# Side-chain substitutions in a minibinder against restriction endonuclease subunit S

A tyrosine projects from a helix of restriction endonuclease subunit S, amid a strip of aliphatic side chains bordered by acidic residues. This surface is the target of a helical, 65-residue minibinder. All structures and binding outcomes described here are computational predictions, not measurements.

Target sequence: MKCKLEDIADVTMGQSPKSEFYNSDGEGMPFLQGNRTFGTKYPTFDTYTTKVTKTAKAGDVIMSVRAPVGDLNFTPVDMCLGRGVCGIRMKNGNQSFLFYLLKYYMPLLLKKESGTVFGSVNRNDINGLEIDIPEEESDQKIIARYLAMLDDMIEENEKINKNLYAA

Starting binder sequence: MSEKEKRIDELLDQILEILLKSPKNQERAKGLFMVGAKERFKTAKETIKNLEKNLEQAEEDKAAQ

Folding the sequences together gives this model.
């Protein structure tokens, strides 16, 4: 089916709390303002906020929306979304399919970035992303499972390589 | 296009035909599936190459002792 991203997913744009509420002591909610601590799939958190603004739930896809645009992770925990990050949640709950869909359509989304001042994307750019996907959720799940299996295998091999280097 | 690249495309088409029931949905998913799988195969090959090199270096280091 041809549709817009907003037809199948909910987007939450980030909003940074005031810096006086940030800490590195683990007080309050884990917090990201950009992609600095993104990993291959999951971020790490070294910053927390005692005042919560916009949030993502555990399992949501998170995406950098400025400096740079288009890094994608899953958040493993409920977290506060700062100004340079958004949360994206699939309406049908298949976050894995959403992740791979966004990776595939990222070049199209980045075209909207080059048309903006300071290289960013806004809510309308993300919501208005035009996509063509299988109508059946079972097909969406199978595609995502296949790609996730490949990523899992790559991750396992990279862990083995890291251990050889660290020795 | 090389013969190896044509073979990879044919195998991925066959996999997609096995995974999905509908020719319409196969066509819709083809780009996402084919691009996604090929990118991951390339990364996997590079990771395996690095692993093989590291194992060879470890054996050489052991033999030098």
């Amino acid at each position: 089916m041809k549709c817009k991203l907003e037809d199948i997913a909910d987007v939450t744009m980030g909003q940074s709390p005031k810096s006086e509420f940030y800490n590195s002591d683990g007080e309050g909610m884990p917090f990201l303002q950009g992609n600095r601590t993104f990993g291959t799939k999951y971020p790490t958190f070294d910053t927390y906020t005692t005042k919560v603004t916009k949030t993502a739930k555990a399992g949501d896809v998170i995406m950098s929306v400025r400096a740079p645009v288009g890094d994608l992770n899953f958040t493993p925990v409920d977290m506060c979304l700062g100004r340079g990050v958004c949360g994206i949640r699939m309406k049908n709950g298949n976050q894995s399919f959403l992740f791979y869909l966004l990776k595939y359509y990222m070049p199209l989304l980045l075209k909207k970035e080059s048309g903006t001042v300071f290289g960013s994307v806004n809510r309308n750019d993300i919501n208005g992303l035009e996509i063509d996907i299988p109508e059946e959720e079972s097909d969406q799940k199978i595609i995502a499972r296949y790609l996730a299996m490949l990523d899992d295998m790559i991750e396992e091999n990279e862990k083995i390589n890291k251990n050889l280097y660290a020795a | 296009m090389s013969e190896k690249e044509k073979r990879i495309d044919e195998l991925l088409d066959q996999i997609l035909e096995i995974l999905l029931k509908s020719p319409k949905n196969q066509e819709r998913a083809k780009g996402l599936f084919m691009v996604g799988a090929k990118e991951r195969f390339k990364t996997a090959k590079e990771t395996i190459k690095n692993l093989e090199k590291n194992l060879e270096q470890a054996e050489e280091d052991k033999a030098a002792q």

Each mutant is compared with the parent sequence, the best design up to that point, which changes only when a substitution is retained. All substitutions are in the binder, and residues numbered above 65 belong to the target.

## The loop before helix 3

T43N replaces a loop threonine that rests against target I154. With T43N applied, binding to the target is predicted to be reduced. The asparagine only grazes I154, probably because its polar amide is a poorer partner for isoleucine than the methyl-bearing threonine.

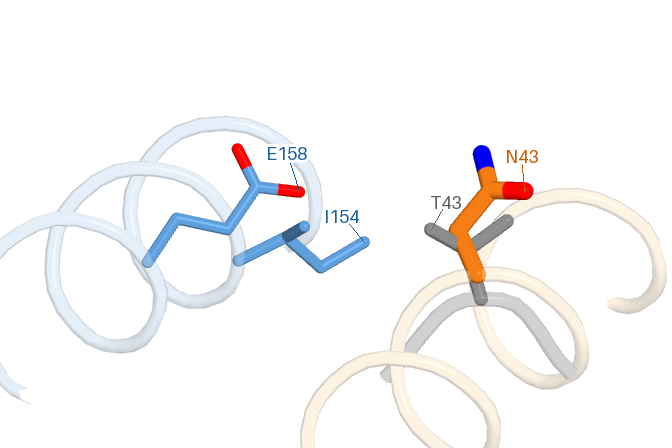
T43N beside I154 and E158, with the old binder side chain in gray, the new one in orange and target residues in blue. The close-ups each come from a single predicted structure, whose polar contacts are dashed; only those that persist from model to model count as bonds in the text.

## Helices 2 and 3 along the target surface

G31K adds a long, charged side chain to helix 2, where glycine makes marginal contact with target Y104. In silico, G31K should sharply lower affinity for the target. The mutant cannot be placed reliably, so the cause is uncertain, but there may be too little room beside the tyrosine ring.

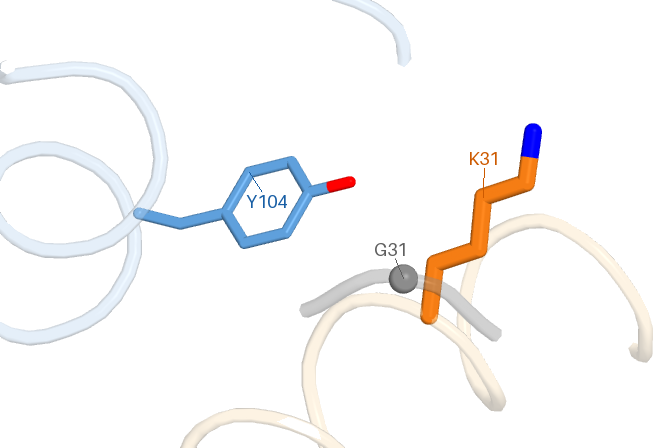
G31K with target Y104.

L32W enlarges a helix 2 leucine that sits among target F97, L101 and Y104. Introduced into the parent sequence, L32W produces a large predicted loss in binding. No dependable binding mode emerges. Although tryptophan is also hydrophobic, its rigid indole is probably too bulky for a recess that accommodates leucine.

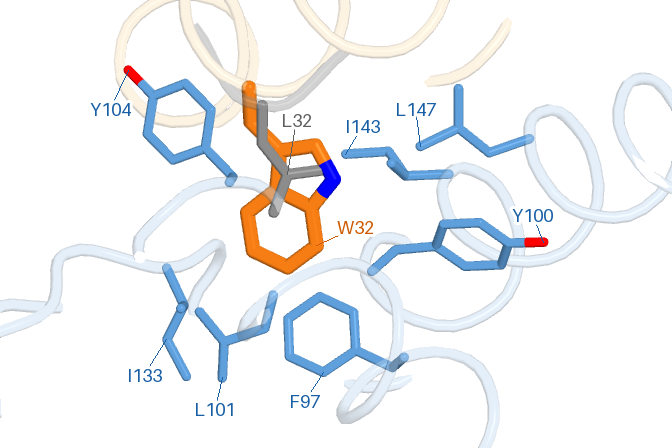
L32W among target residues including F97, L101 and Y104.

T47H alters a helix 3 threonine that contacts target N157 and E158 and forms a backbone hydrogen bond to N161. With T47H applied, predicted binding is roughly maintained, and the parent sequence stays unchanged. Histidine keeps the E158 contact and the hydrogen bond but leaves N157, while binder A44 loses its contact with I154. A backbone bond needs no particular side chain, which may contribute to this tolerance.

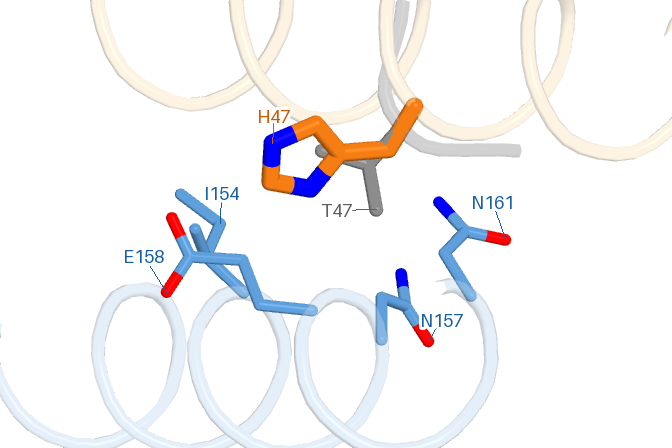
T47H with target I154, N157, E158 and N161.

A29Y puts an aromatic ring on helix 2, where alanine lies against target P134 and I143. In silico, A29Y should greatly lower affinity. The resulting complex is poorly defined. The alanine methyl likely fills a narrow gap, and tyrosine would hold the two surfaces apart.

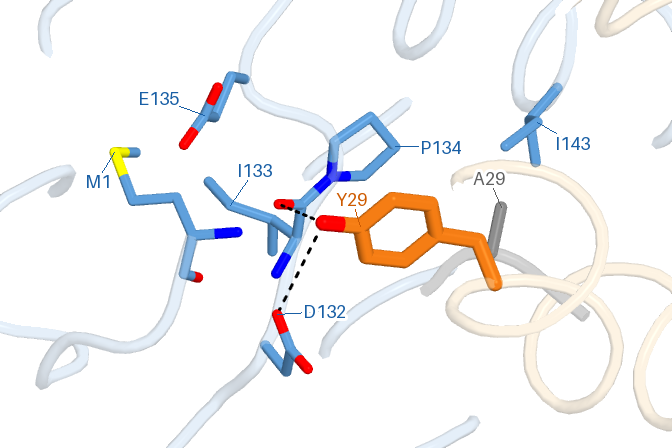
A29Y near target residues including P134 and I143.

T47Y returns to the threonine beside target N157, E158 and N161. Introduced into the parent sequence, T47Y produces a large loss in computed binding. The binder's position becomes uncertain. Because histidine is tolerated here, the difficulty may be the greater size of tyrosine and not the presence of a ring.

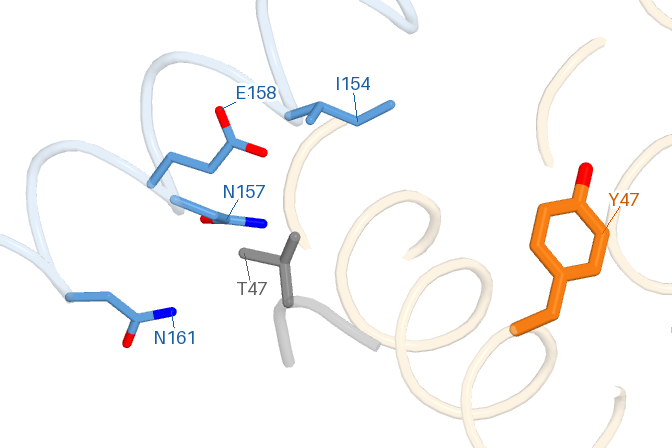
T47Y laid onto the earlier design's pose, with target I154, N157, E158 and N161.

R40T shortens a helix 2 arginine that lies along target Y100, L150 and I154 and forms a salt bridge with D151. With R40T applied, binding is expected to be greatly reduced. No trustworthy arrangement of the chains is found. Threonine lacks both the charge and the long aliphatic stem of arginine, and either loss could matter.

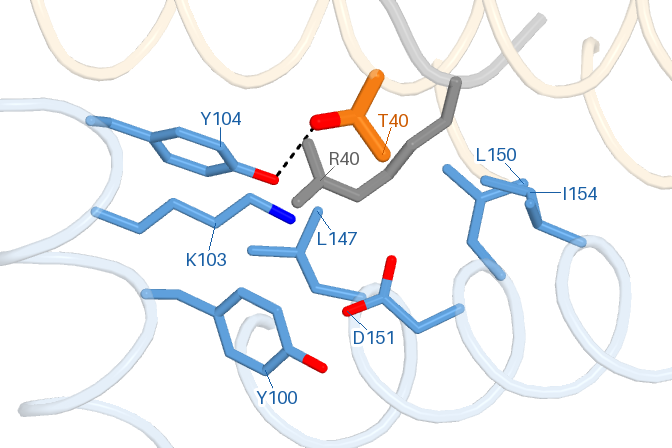
R40T with target residues including Y100, L150, D151 and I154.

R40V places a purely hydrophobic residue at the same site, again replacing the partner of target D151. In silico, R40V should lower affinity substantially. This mutant also lacks a well-defined placement. Together, the two substitutions suggest that a short, β-branched residue cannot stand in for arginine, although they do not separate charge, reach and helix propensity.

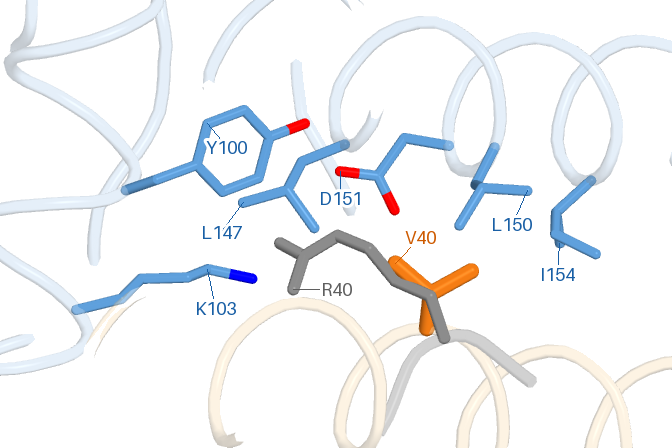
R40V with target residues including Y100, L150 and D151.

N54L replaces a helix 3 asparagine that only brushes target N161 and Y165. Introduced into the parent sequence, N54L produces a large predicted gain in binding, and it is retained. The binder shifts on the target, and L54 settles against Y146 and M153. Binder F33 gains contact with L147, F41 with I154, and N50 with M153. In exchange, binder I15 leaves Y146, L32 leaves F97, and N25 loses its hydrogen bond to the E135 backbone. Burying leucine between an aromatic ring and a methionine plausibly anchors helix 3 on the hydrophobic strip.

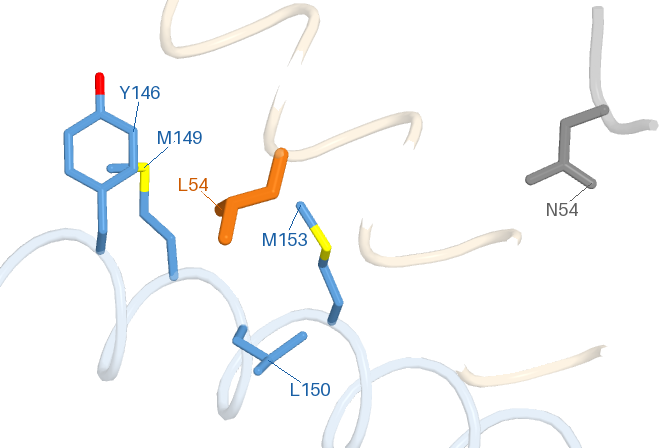
N54L with target Y146, M149, L150 and M153, the old binder laid onto the new pose.

## The target's acidic loop

N25K, made in the N54L background, changes a helix 2 asparagine that touches target P134 and now hydrogen bonds to E136 and D139. With N25K applied, modelled binding is strongly reduced. Lysine forms salt bridges with both acids but gives up the P134 contact. Exposed ion pairs on a flexible side chain may be worth less than the close fit of a short amide.

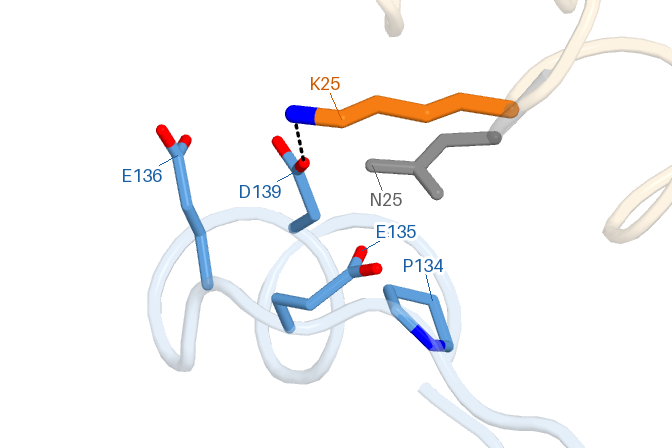
N25K with target P134, E135, E136 and D139.

N25Q keeps the amide that engages target E136 and D139 but extends it by one methylene. In silico, N25Q should markedly lower affinity. Glutamine still touches P134, but it bonds to E135 in place of the original partners, and binder R28 loses contact with I133. Both substitutions at this position suggest that the length of asparagine matches the site.

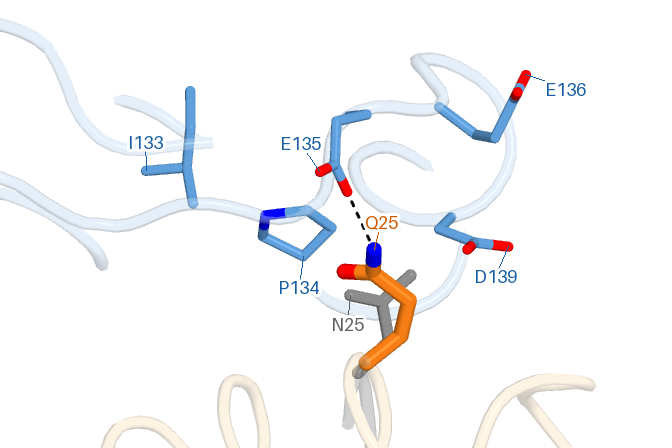
N25Q with target I133, P134, E135, E136 and D139.

## The hydrophobic strip and its margins

F33V removes a helix 2 aromatic ring that lies against target Y146 and L147. Introduced into the parent sequence, F33V produces a large predicted loss in binding. The binder no longer adopts a reliable orientation. Valine is probably too short to cover this central patch, and it is also less suited to a helix.

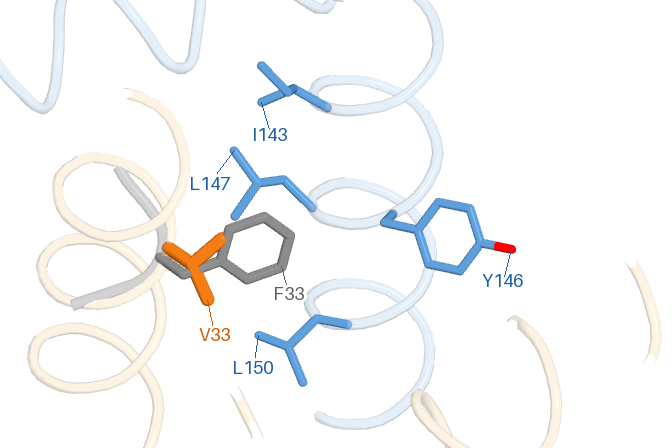
F33V with target I143, Y146, L147 and L150.

N50D exchanges a helix 3 amide, in contact with target M153, for a carboxylate of similar size. With N50D applied, binding is expected to be much reduced. Yet aspartate keeps the M153 contact and adds a hydrogen bond to N157, while binder L32 gains contact with L101 and the A58 backbone bonds to Y146. These contacts do not explain the result. One possibility is the cost of stripping water from a charge beside methionine.

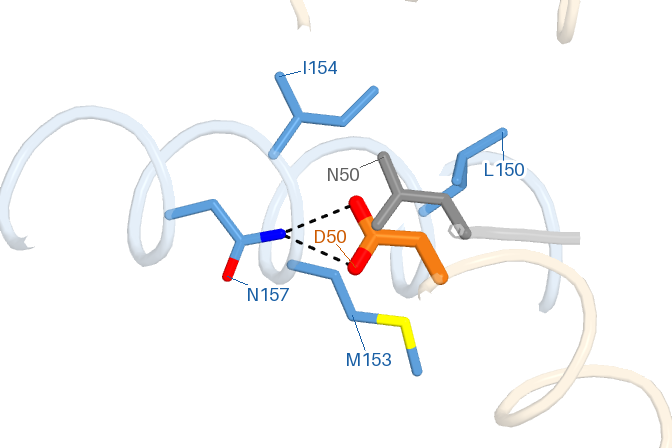
N50D with target L150, M153, I154 and N157.

A29L enlarges the helix 2 alanine, which in the present parent sequence rests on target I143. In silico, A29L should lower affinity considerably. Leucine reaches both P134 and I143, so lost contact is not the explanation. As with tyrosine, the extra volume may keep helix 2 from seating closely.

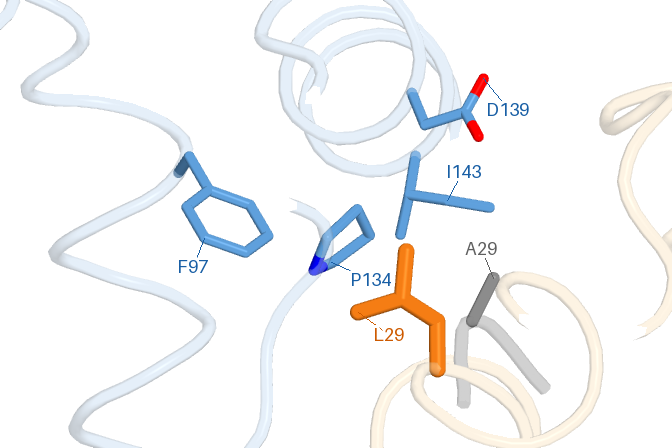
A29L with target F97, P134, D139 and I143.

A44D introduces a charge at the start of helix 3, where alanine now has no persistent contact with the target. Introduced into the parent sequence, A44D produces a gain in predicted binding, and it is carried forward with N54L. Aspartate makes no stable target contact either. Elsewhere, binder F33 gains L150, the backbones of Q57 and A58 hydrogen bond to Y146, and F41 leaves I154. The effect is presumably indirect: an acidic residue can stabilize the N-terminal end of a helix and might adjust how helix 3 lies.

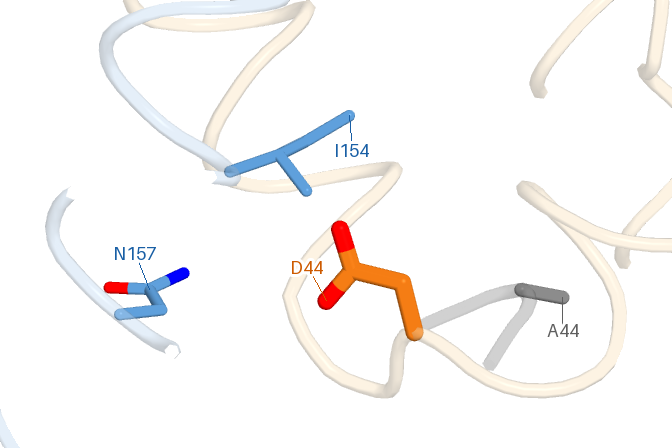
A44D with target I154 and N157, the old binder laid onto the new pose.

G36M adds a flexible hydrophobic side chain to helix 2, at a glycine that does not consistently touch the target. With G36M applied, binding is predicted to be enhanced, and the substitution joins the parent sequence. Methionine lies against target Y100, L147, L150 and D151. Salt bridges appear from binder R28 to E135 and from E39 to K103, and R40 hydrogen bonds to the D151 backbone, although Q57 loses its contacts with Y146 and M149. Methionine likely fills vacant space at the interface, and replacing glycine may also steady helix 2.

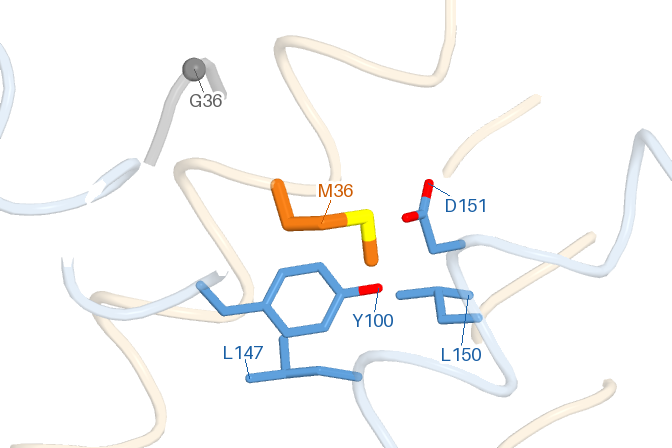
G36M with target Y100, L147, L150 and D151, the old binder laid onto the new pose.

L51I moves the branch point of a helix 3 side chain that contacts target L150. In silico, L51I should steeply lower affinity, and it is not retained. Isoleucine touches M153 instead, while binder R28 loses its salt bridge to E135 and R40 its bond to the D151 backbone. The two isomers have similar size and hydrophobicity, so shape is the likely cause.

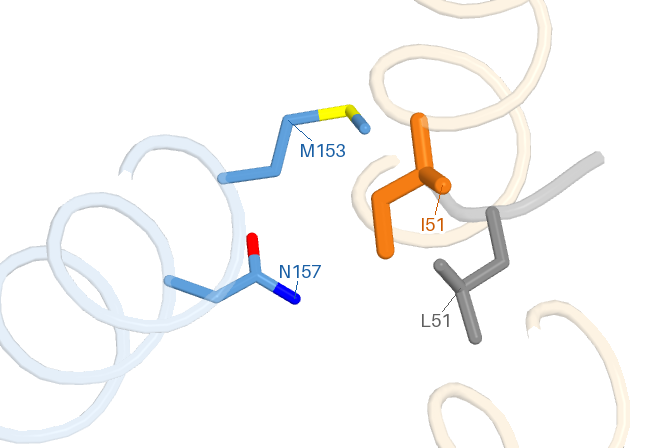
L51I with target M153 and N157, the old binder laid onto the new pose.

## The complete interface

The best design overall carries G36M, A44D and N54L. It has a confidently modelled interface and is predicted to bind far better than the starting design.

Final binder sequence: MSEKEKRIDELLDQILEILLKSPKNQERAKGLFMVMAKERFKTDKETIKNLEKLLEQAEEDKAAQ

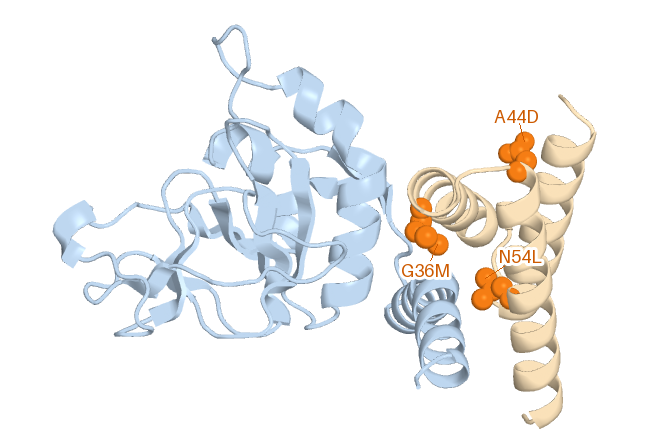
The final complex, with the target in pale blue, the binder in pale orange and side chains that differ from the start as orange spheres.

The predictions favor a binder that covers the target's hydrophobic strip, from I142 through Y146 to M153, with nonpolar side chains of matching shape. On helix 2, this means leucine at 32 against L101, Y104 and L147, phenylalanine at 33 against Y146, L147 and L150, and methionine at 36 reaching toward Y100. On helix 3, it means leucine at 51 against L150 and at 54 between Y146 and M153. Binder L19 and L20 cover I142 and I143, although no mutant tests them.

Around this core, the predictions favor a short amide at binder position 25 for target E136 and D139, arginine at 40 for D151, and neutral asparagine over aspartate at 50. Aspartate is favored at 44, where it has no lasting target contact, and threonine is preferred to asparagine at 43 in the starting pose.

The predictions disfavor larger residues at binder positions 29 and 31, tryptophan at 32, tyrosine at 47, longer polar residues at 25, and β-branched replacements at 33, 40 and 51. Several of these are examined only in the starting pose. Overall, they favor close steric fit at this site over an added salt bridge or hydrogen bond alone.